The target was the retrovirus-related Pol polyprotein of transposon TNT 1-94, from Pentapetalae, or possibly one domain of it. The site was a largely helical surface with a charged loop alongside, and the binder was a nanobody, numbered sequentially along its chain. All structures and binding effects were computed, with nothing measured experimentally.

Target: MRQKHQGSTKVKRAQLQALRREFELLTMKEGEKVDIFLGRALSMVNKMKSNGENMEQSMVVSKILRSLTSKYNYIVCSIEESNDLSSLTLDELHGSLLVHEQRMQEQSVEEQVLKISQDESLGQGRG

Starting nanobody and first baseline: QVQLVESGGGSVQAGGSLRLSCAASGSTDDIIVVGWFRQAPGKEREGVAALVVYFGRKYYANSVKGRFTVSLDNAKNTVYLQMNSLKPEDTALYYCAAGDVDSDRTAPFDDFDYWGQGTQVTVSA

Predicted starting complex, target first:
């Protein structure tokens, strides 16, 4: 029993090290929807928890904020300046990102002629 | 490594309702999106509804919005499509699909990895 648990613990630690590296490299892809990106991020968090990681919500929030594409630069700056990131929940972050995604999609669809991508360039220019 | 089996298709008159079920089995831990597609004769397969597993966000084709509802029962590993106010234009072969985390997906209807064999829905005038 103890030897199996020790062997399982060593395997879980090795798997966790690989998952931590994958999580560090995680970034939002160009054109990726917020829900899809957050799904990928949370899948990795759940795998790390299964392998013994205690991952605080603030660490996940901070990683998500650092990993978004440049289209989100203004909302990221706004969140970081106006919130205590140790208390911002994933639900609050998710809701804020969805609202901004929806607004950007409506602008992109409706204003193609007027849009030289200045708003998108400003977001991407910060990336 | 994920198997999807649809059921609940059939024939119904316009204005009627059907509920499709999709039982998933196998290694579902990496599934981040589930959904329904349909293909009418002579047309391309199109997305109908998708559900992102985390946060439960749902997406619908404009032609079914307000009439169809996708849902997931995690305890049963079963995806549902409730179809209300059915129209003859909804006649199609309906497919359940699932996408995992390793797919090159950027949007909810992109790049599904696992597919069922389909269940026929026929709506008569």
């Amino acid at each position: 029993m103890r030897q199996k648990h020790q062997g399982s613990t060593k395997v879980k630690r090795a798997q966790l090290q690989a998952l931590r590296r994958e999580f560090e490299l995680l970034t939002m892809k160009e054109g990726e929807k917020v829900d899809i990106f957050l799904g990928r991020a949370l899948s990795m968090v759940n795998k790390m928890k299964s392998n013994g990681e205690n991952m605080e919500q603030s660490m996940v929030v901070s990683k998500i904020l650092r990993s978004l594409t440049s289209k989100y630069n203004y909302i990221v700056c706004s969140i970081e300046e106006s919130n205590d990131l140790s208390s911002l929940t994933l639900d609050e972050l998710h809701g804020s990102l969805l609202v901004h995604e929806q607004r950007m999609q409506e602008q992109s669809v409706e204003e193609q002629v007027l849009k030289i991508s200045q708003d998108e360039s400003l977001g991407q220019g910060r990336g | 490594q994920v198997q999807l089996v649809e059921s609940g298709g059939g024939s119904v008159q316009a204005g009627g309702s059907l509920r499709l079920s999709c039982a998933a089995s196998g290694s579902t831990d990496d599934i981040i999106v589930v959904g329904w597609f349909r293909q009418a004769p002579g047309k391309e397969r199109e997305g109908v509804a998708a559900l992102v597993v985390y946060f439960g966000r749902k997406y619908y084709a404009n032609s079914v919005k307000g009439r169809f509802t996708v849902s997931l029962d995690n305890a049963k590993n079963t995806v549902y499509l409730q179809m209300n106010s059915l129209k003859p234009e909804d006649t199609a072969l309906y497919y359940c699909a699932a996408g995992d985390v390793d797919s090159d997906r950027t949007a909810p209807f992109d790049d599904f990895d696992y597919w069922g064999q389909g269940t026929q829905v026929t709506v008569s005038a």

## Candidate 1

The sequence containing phenylalanine 55 to tyrosine, arginine 57 to lysine, arginine 105 to glycine and proline 108 to threonine was predicted to bind far more loosely. In the baseline, CDR2's Phe55 lay against target Leu38, Leu42 and His94, and Arg57 formed a salt bridge with target Asp35. A hydroxyl may have suited that greasy patch poorly, but no reliable pose emerged to assign blame.

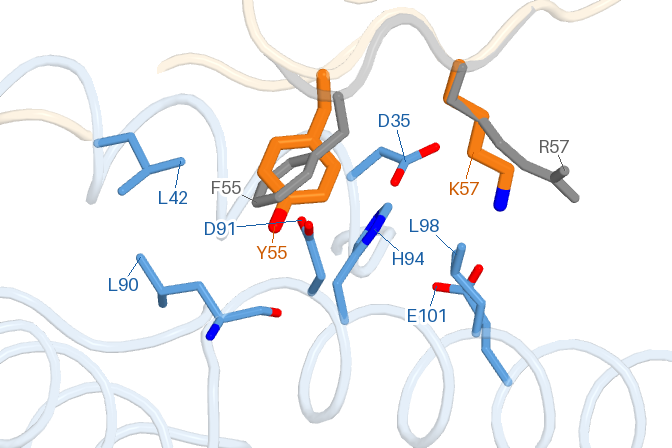
Tyr55 and Lys57 overlaid on the baseline pose near target Asp35, Leu42 and His94, with old side chains gray, new ones orange and target residues blue. The close-ups each come from a single predicted structure, whose polar contacts are dashed; the discussion ignores those that don't recur across predictions.

## Candidate 2

Predicted binding after phenylalanine 55 to threonine, arginine 57 to aspartate, tyrosine 59 to histidine and arginine 105 to tryptophan deteriorated sharply. The placement was uncertain. Plausibly, threonine could not cover the leucine patch, and an acid was repelled by target Asp35, which Tyr59 had also hydrogen-bonded.

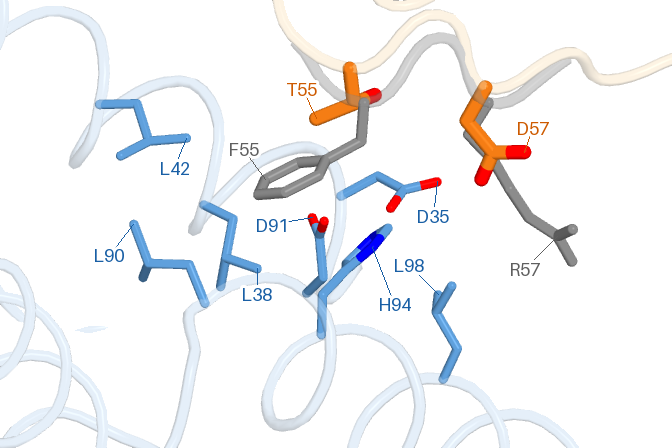
Thr55 and Asp57 overlaid on the baseline pose near target Asp35, Leu38 and Leu42.

## Candidate 3

With aspartate 29 to threonine, tyrosine 54 to proline, tyrosine 59 to alanine and arginine 105 to tyrosine, the nanobody became a far looser predicted partner. No dependable complex formed in the model. The edits removed the hydroxyls with which CDR2's Tyr54 and Tyr59 had bonded target Asn46 and Asp35, though no single cause could be separated.

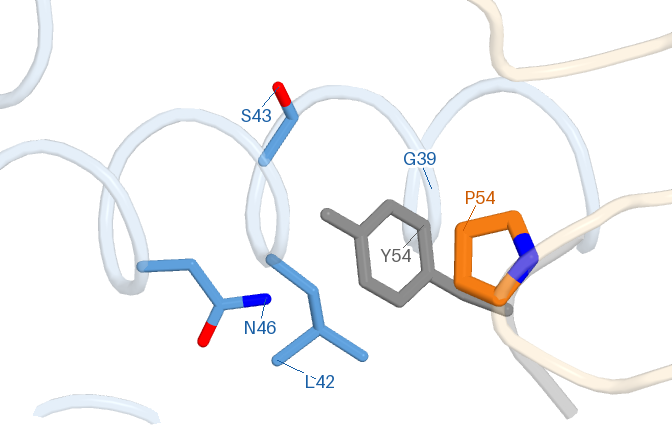
Tyrosine 54 to proline, beside target Gly39, Leu42, Ser43 and Asn46.

## Candidate 4

The sequence containing tyrosine 54 to lysine and tyrosine 59 to serine was predicted to bind more loosely. Its pose was unresolved. Lysine put a charge where a ring had covered target Gly39, Leu42 and Ser43, and serine was probably too short to reach target Asp35.

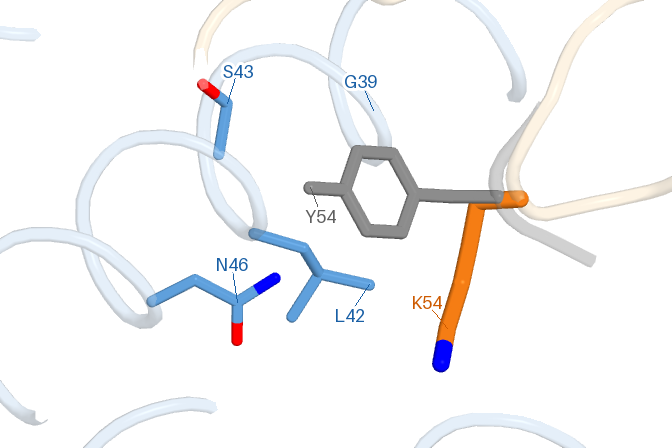
Tyrosine 54 to lysine, beside target Gly39, Leu42 and Ser43.

## Candidate 5

Computed binding after tyrosine 54 to leucine, tyrosine 59 to tryptophan, aspartate 104 to lysine and threonine 106 to serine deteriorated greatly. In the baseline, CDR3 held the target's loop: Asp104 paired with Lys29, while Thr106 rested on Gly31 and Glu32 and bonded backbone to backbone with Lys33. The charge reversal may have hurt, but there was no trustworthy pose to check.

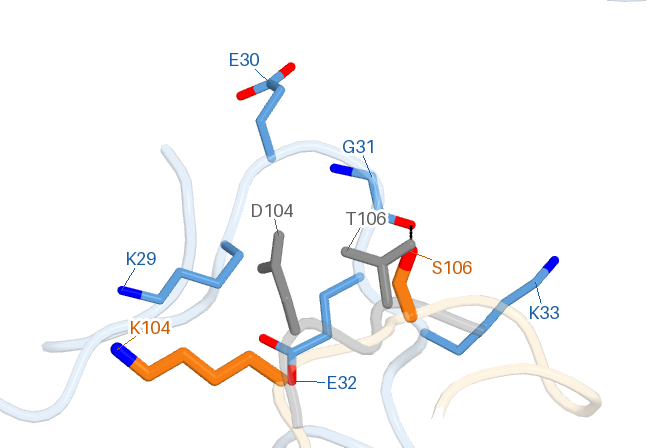
Lys104 and Ser106 beside the target loop from Lys29 to Lys33.

## Candidate 6

Valine 52 to aspartate alone made the nanobody a far looser predicted partner. CDR2's Val52 had sat against target Asp35, and the candidate could not be placed reliably. Crowding one carboxylate against another was the likely cause.

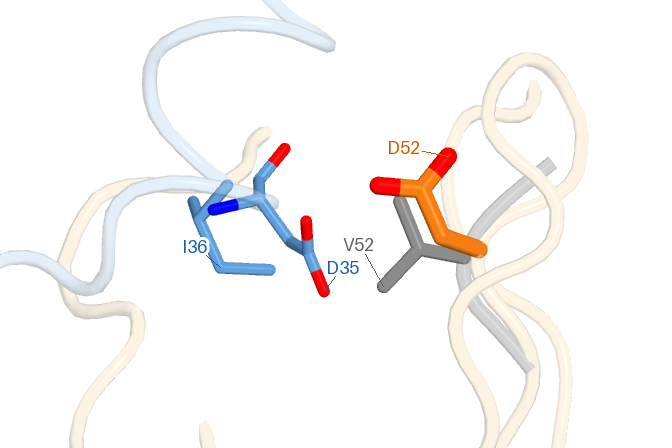
Asp52 overlaid on the baseline pose near target Asp35 and Ile36.

## Candidate 7

The sequence containing arginine 57 to threonine was predicted to bind about as tightly as the baseline. Threonine gave up the salt bridge to target Asp35 and the contact with Leu98, but hydrogen-bonded to Asp35 and lay against it. A small neutral donor apparently sufficed. The edit was not adopted here.

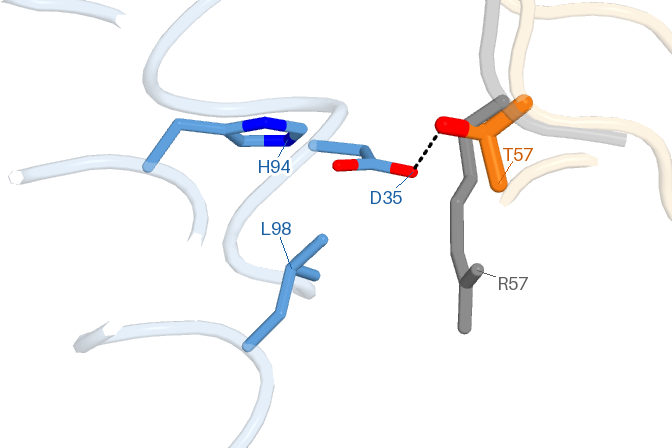
Arginine 57 to threonine, with target Asp35, His94 and Leu98.

## Candidate 8

Modelled binding after isoleucine 32 to histidine, arginine 57 to isoleucine, valine 101 to alanine and alanine 107 to glutamine deteriorated. His32 in CDR1 and Gln107 in CDR3 gained hydrogen bonds to the target backbone at Ile36 and Gly31, and Asp102 paired with target Lys47. However, Ile57 offered target Asp35 no polar partner, and Ala101 only grazed target Arg40. These losses may have outweighed the gains.

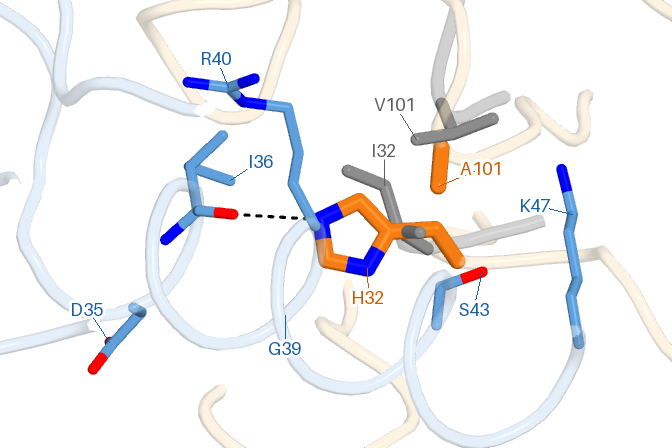
His32 and Ala101 near target Ile36, Gly39 and Arg40.

## Candidate 9

With alanine 107 to leucine and aspartate 111 to valine, the nanobody remained a comparable predicted partner. The pose shifted, and Val111 in CDR3 reached target Ile36. Meanwhile Arg105 left Ile36 and Asp104 lost its salt bridge to target Lys29, suggesting an even trade. The baseline stayed.

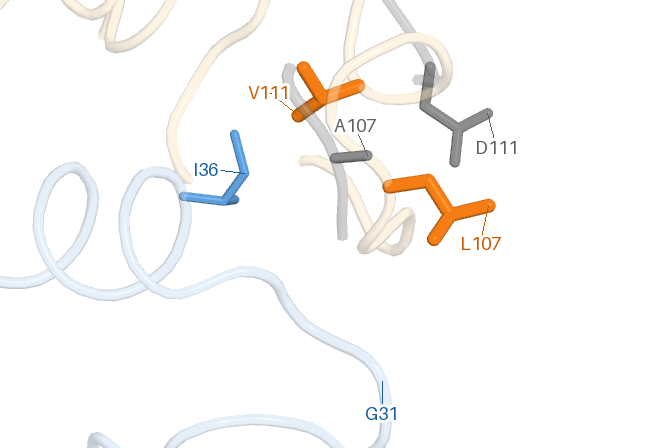
Leu107 and Val111 near target Gly31 and Ile36, with the old binder overlaid on the new pose.

## Candidate 10

The sequence containing aspartate 30 to tyrosine was predicted to bind more loosely. This CDR1 position still touched target Lys47 but lost its salt bridge, and Tyr54's hydrogen bond to target Asn46 also went. The acid's charge appeared to be worth more than a ring's bulk.

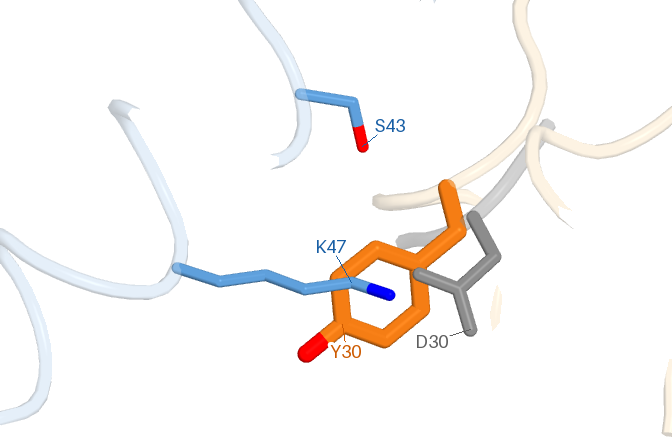
Aspartate 30 to tyrosine, beside target Ser43 and Lys47.

## Candidate 11

Predicted binding after isoleucine 32 to valine, tyrosine 54 to leucine, arginine 57 to asparagine and tyrosine 59 to tryptophan deteriorated sharply. Valine shortened the side chain covering target Gly39, and the other edits altered CDR2's polar contacts. As with every earlier replacement of Tyr59, no credible pose emerged, which implicated that position without isolating it.

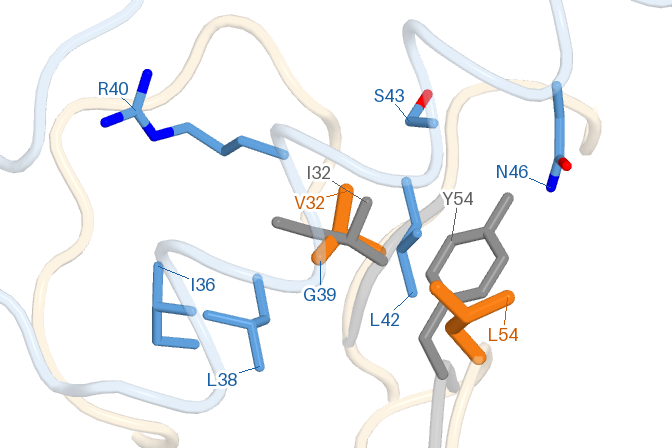
Leu54 and Val32 overlaid on the baseline pose near target Gly39, Leu42 and Asn46.

## Candidate 12

Alanine 107 to leucine alone left the nanobody an essentially unchanged predicted partner. Leucine settled against target Lys33, which alanine had only brushed, and Tyr59 also reached Lys33. Extra contact with this flexible side chain seemed to add little, and the baseline stood.

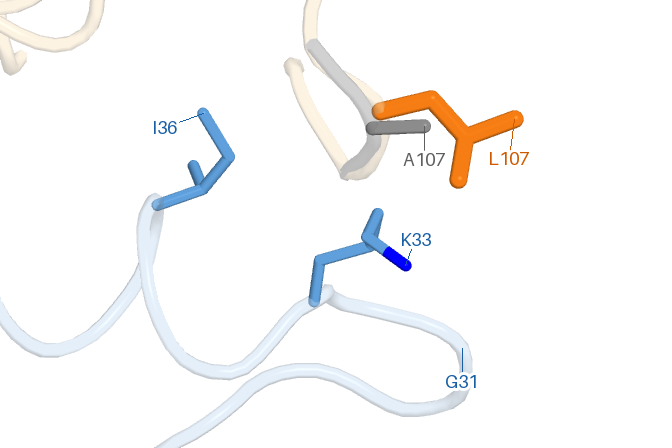
Alanine 107 to leucine, with target Gly31, Lys33 and Ile36.

## Candidate 13

The sequence containing valine 101 to alanine and aspartate 102 to tyrosine was predicted to bind more tightly. In CDR3, Ala101 kept the contact with target Arg40, while Tyr102 hydrogen-bonded to target Lys47 from a position that had made no steady contact. Tyrosine's reach was a plausible explanation, though neither edit was tested alone. Both entered the baseline.

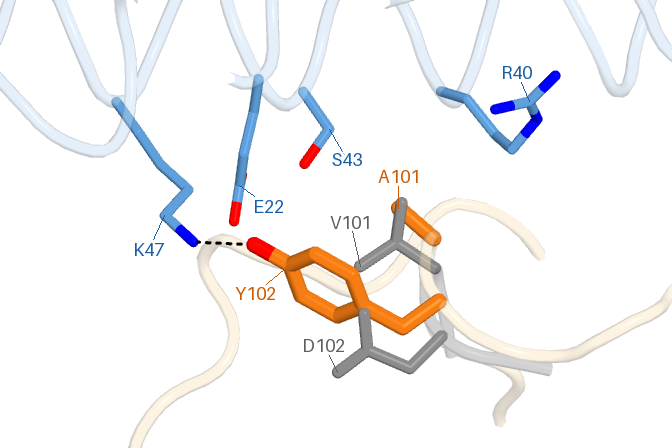
Ala101 and Tyr102 near target Glu22, Arg40 and Lys47.

## Candidate 14

Computed binding after tyrosine 54 to proline and alanine 101 to proline remained comparable. Pro54 kept only the contact with target Leu42, while Pro101 added target Ser43 and Val52 reached target Ile36. Tyr54's ring and its bond to target Asn46 therefore seemed dispensable in this setting. Neither edit was kept.

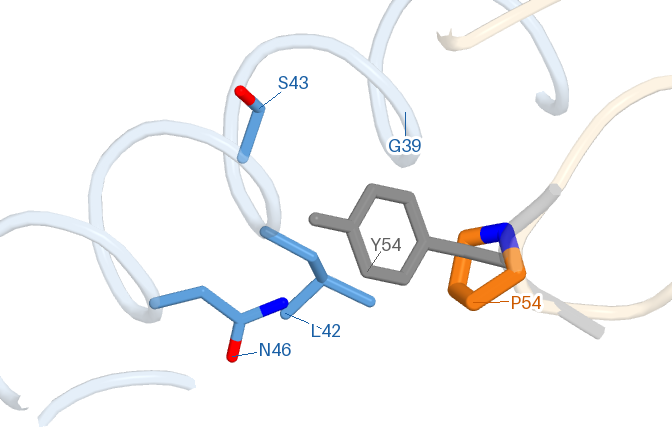
Tyrosine 54 to proline, with target Gly39, Leu42, Ser43 and Asn46.

## Candidate 15

Proline 108 to isoleucine made the nanobody a tighter predicted partner. Proline had only skimmed target Ile36, whereas isoleucine fitted against it, probably burying more hydrophobic surface under CDR3. This candidate became the baseline.

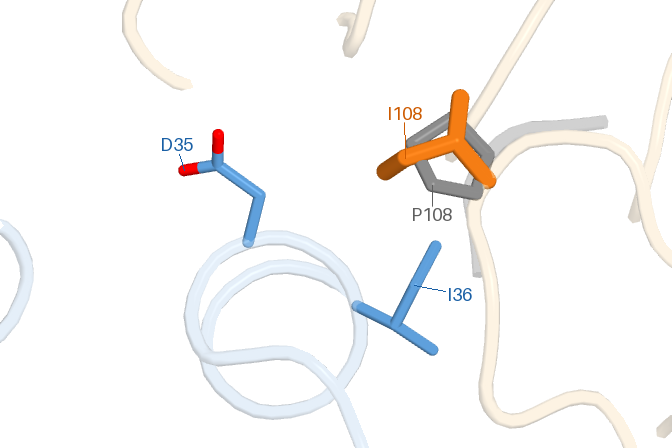
Proline 108 to isoleucine, beside target Asp35 and Ile36.

## Candidate 16

The sequence containing arginine 57 to threonine, glycine 99 to leucine, arginine 105 to serine and alanine 107 to glycine was predicted to bind more tightly. Thr57 again replaced the salt bridge to target Asp35 with a hydrogen bond, and the edited CDR3 residues touched target Ile36 only lightly. Tyr54 lost target Ser43 and Asn46, and Asp104 lost target Lys29, so the contacts did not explain the gain. The edits were kept together.

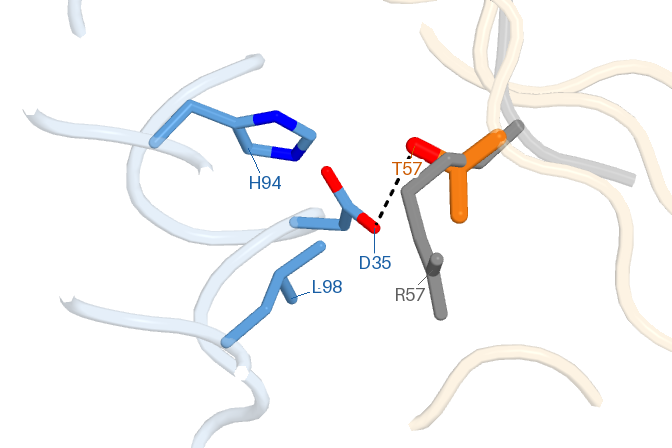
Arginine 57 to threonine, beside target Asp35, His94 and Leu98.

## Final design and the target's preferences

Candidate 16, carrying the edits of candidates 13 and 15, was the best overall. It had a confidently modelled interface and was predicted to bind far more tightly than the starting nanobody.

Final sequence: QVQLVESGGGSVQAGGSLRLSCAASGSTDDIIVVGWFRQAPGKEREGVAALVVYFGTKYYANSVKGRFTVSLDNAKNTVYLQMNSLKPEDTALYYCAALDAYSDSTGIFDDFDYWGQGTQVTVSA

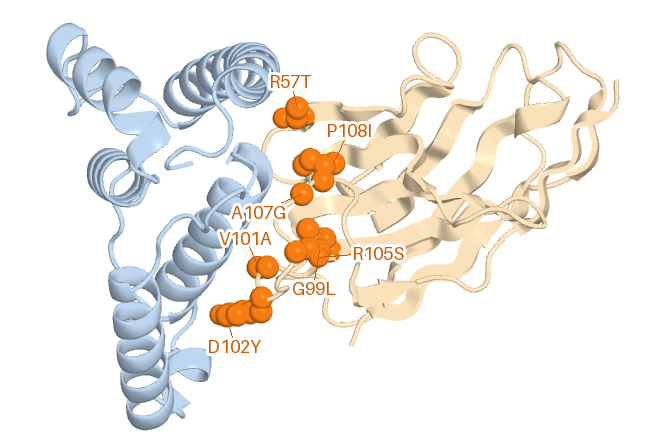
The final complex, with the target pale blue, the binder pale orange and side chains that differed from the start as orange spheres.

The predictions favored hydrophobic cover for the target's nonpolar patches: binder Ile108 on Ile36, supported by a single edit, and binder Phe55 on Leu38, Leu42 and His94, which was never varied alone. Around target Asp35, they favored binder Val52 and hydrogen-bond donors, with Tyr59 and either threonine or arginine at 57. Target Lys47 was best served by the binder's acidic Asp30 together with Tyr102, which also bonded to target Glu22 in the final model. Binder Ile32 covered target Gly39, and Ser103 and Thr106 held the target's loop through backbone hydrogen bonds.

Binder positions 54, 101 and 107 allowed some variation. The predictions argued against placing an acid near target Asp35, trading the binder's Asp30 for a ring and, less conclusively, replacing its Phe55 or Tyr59.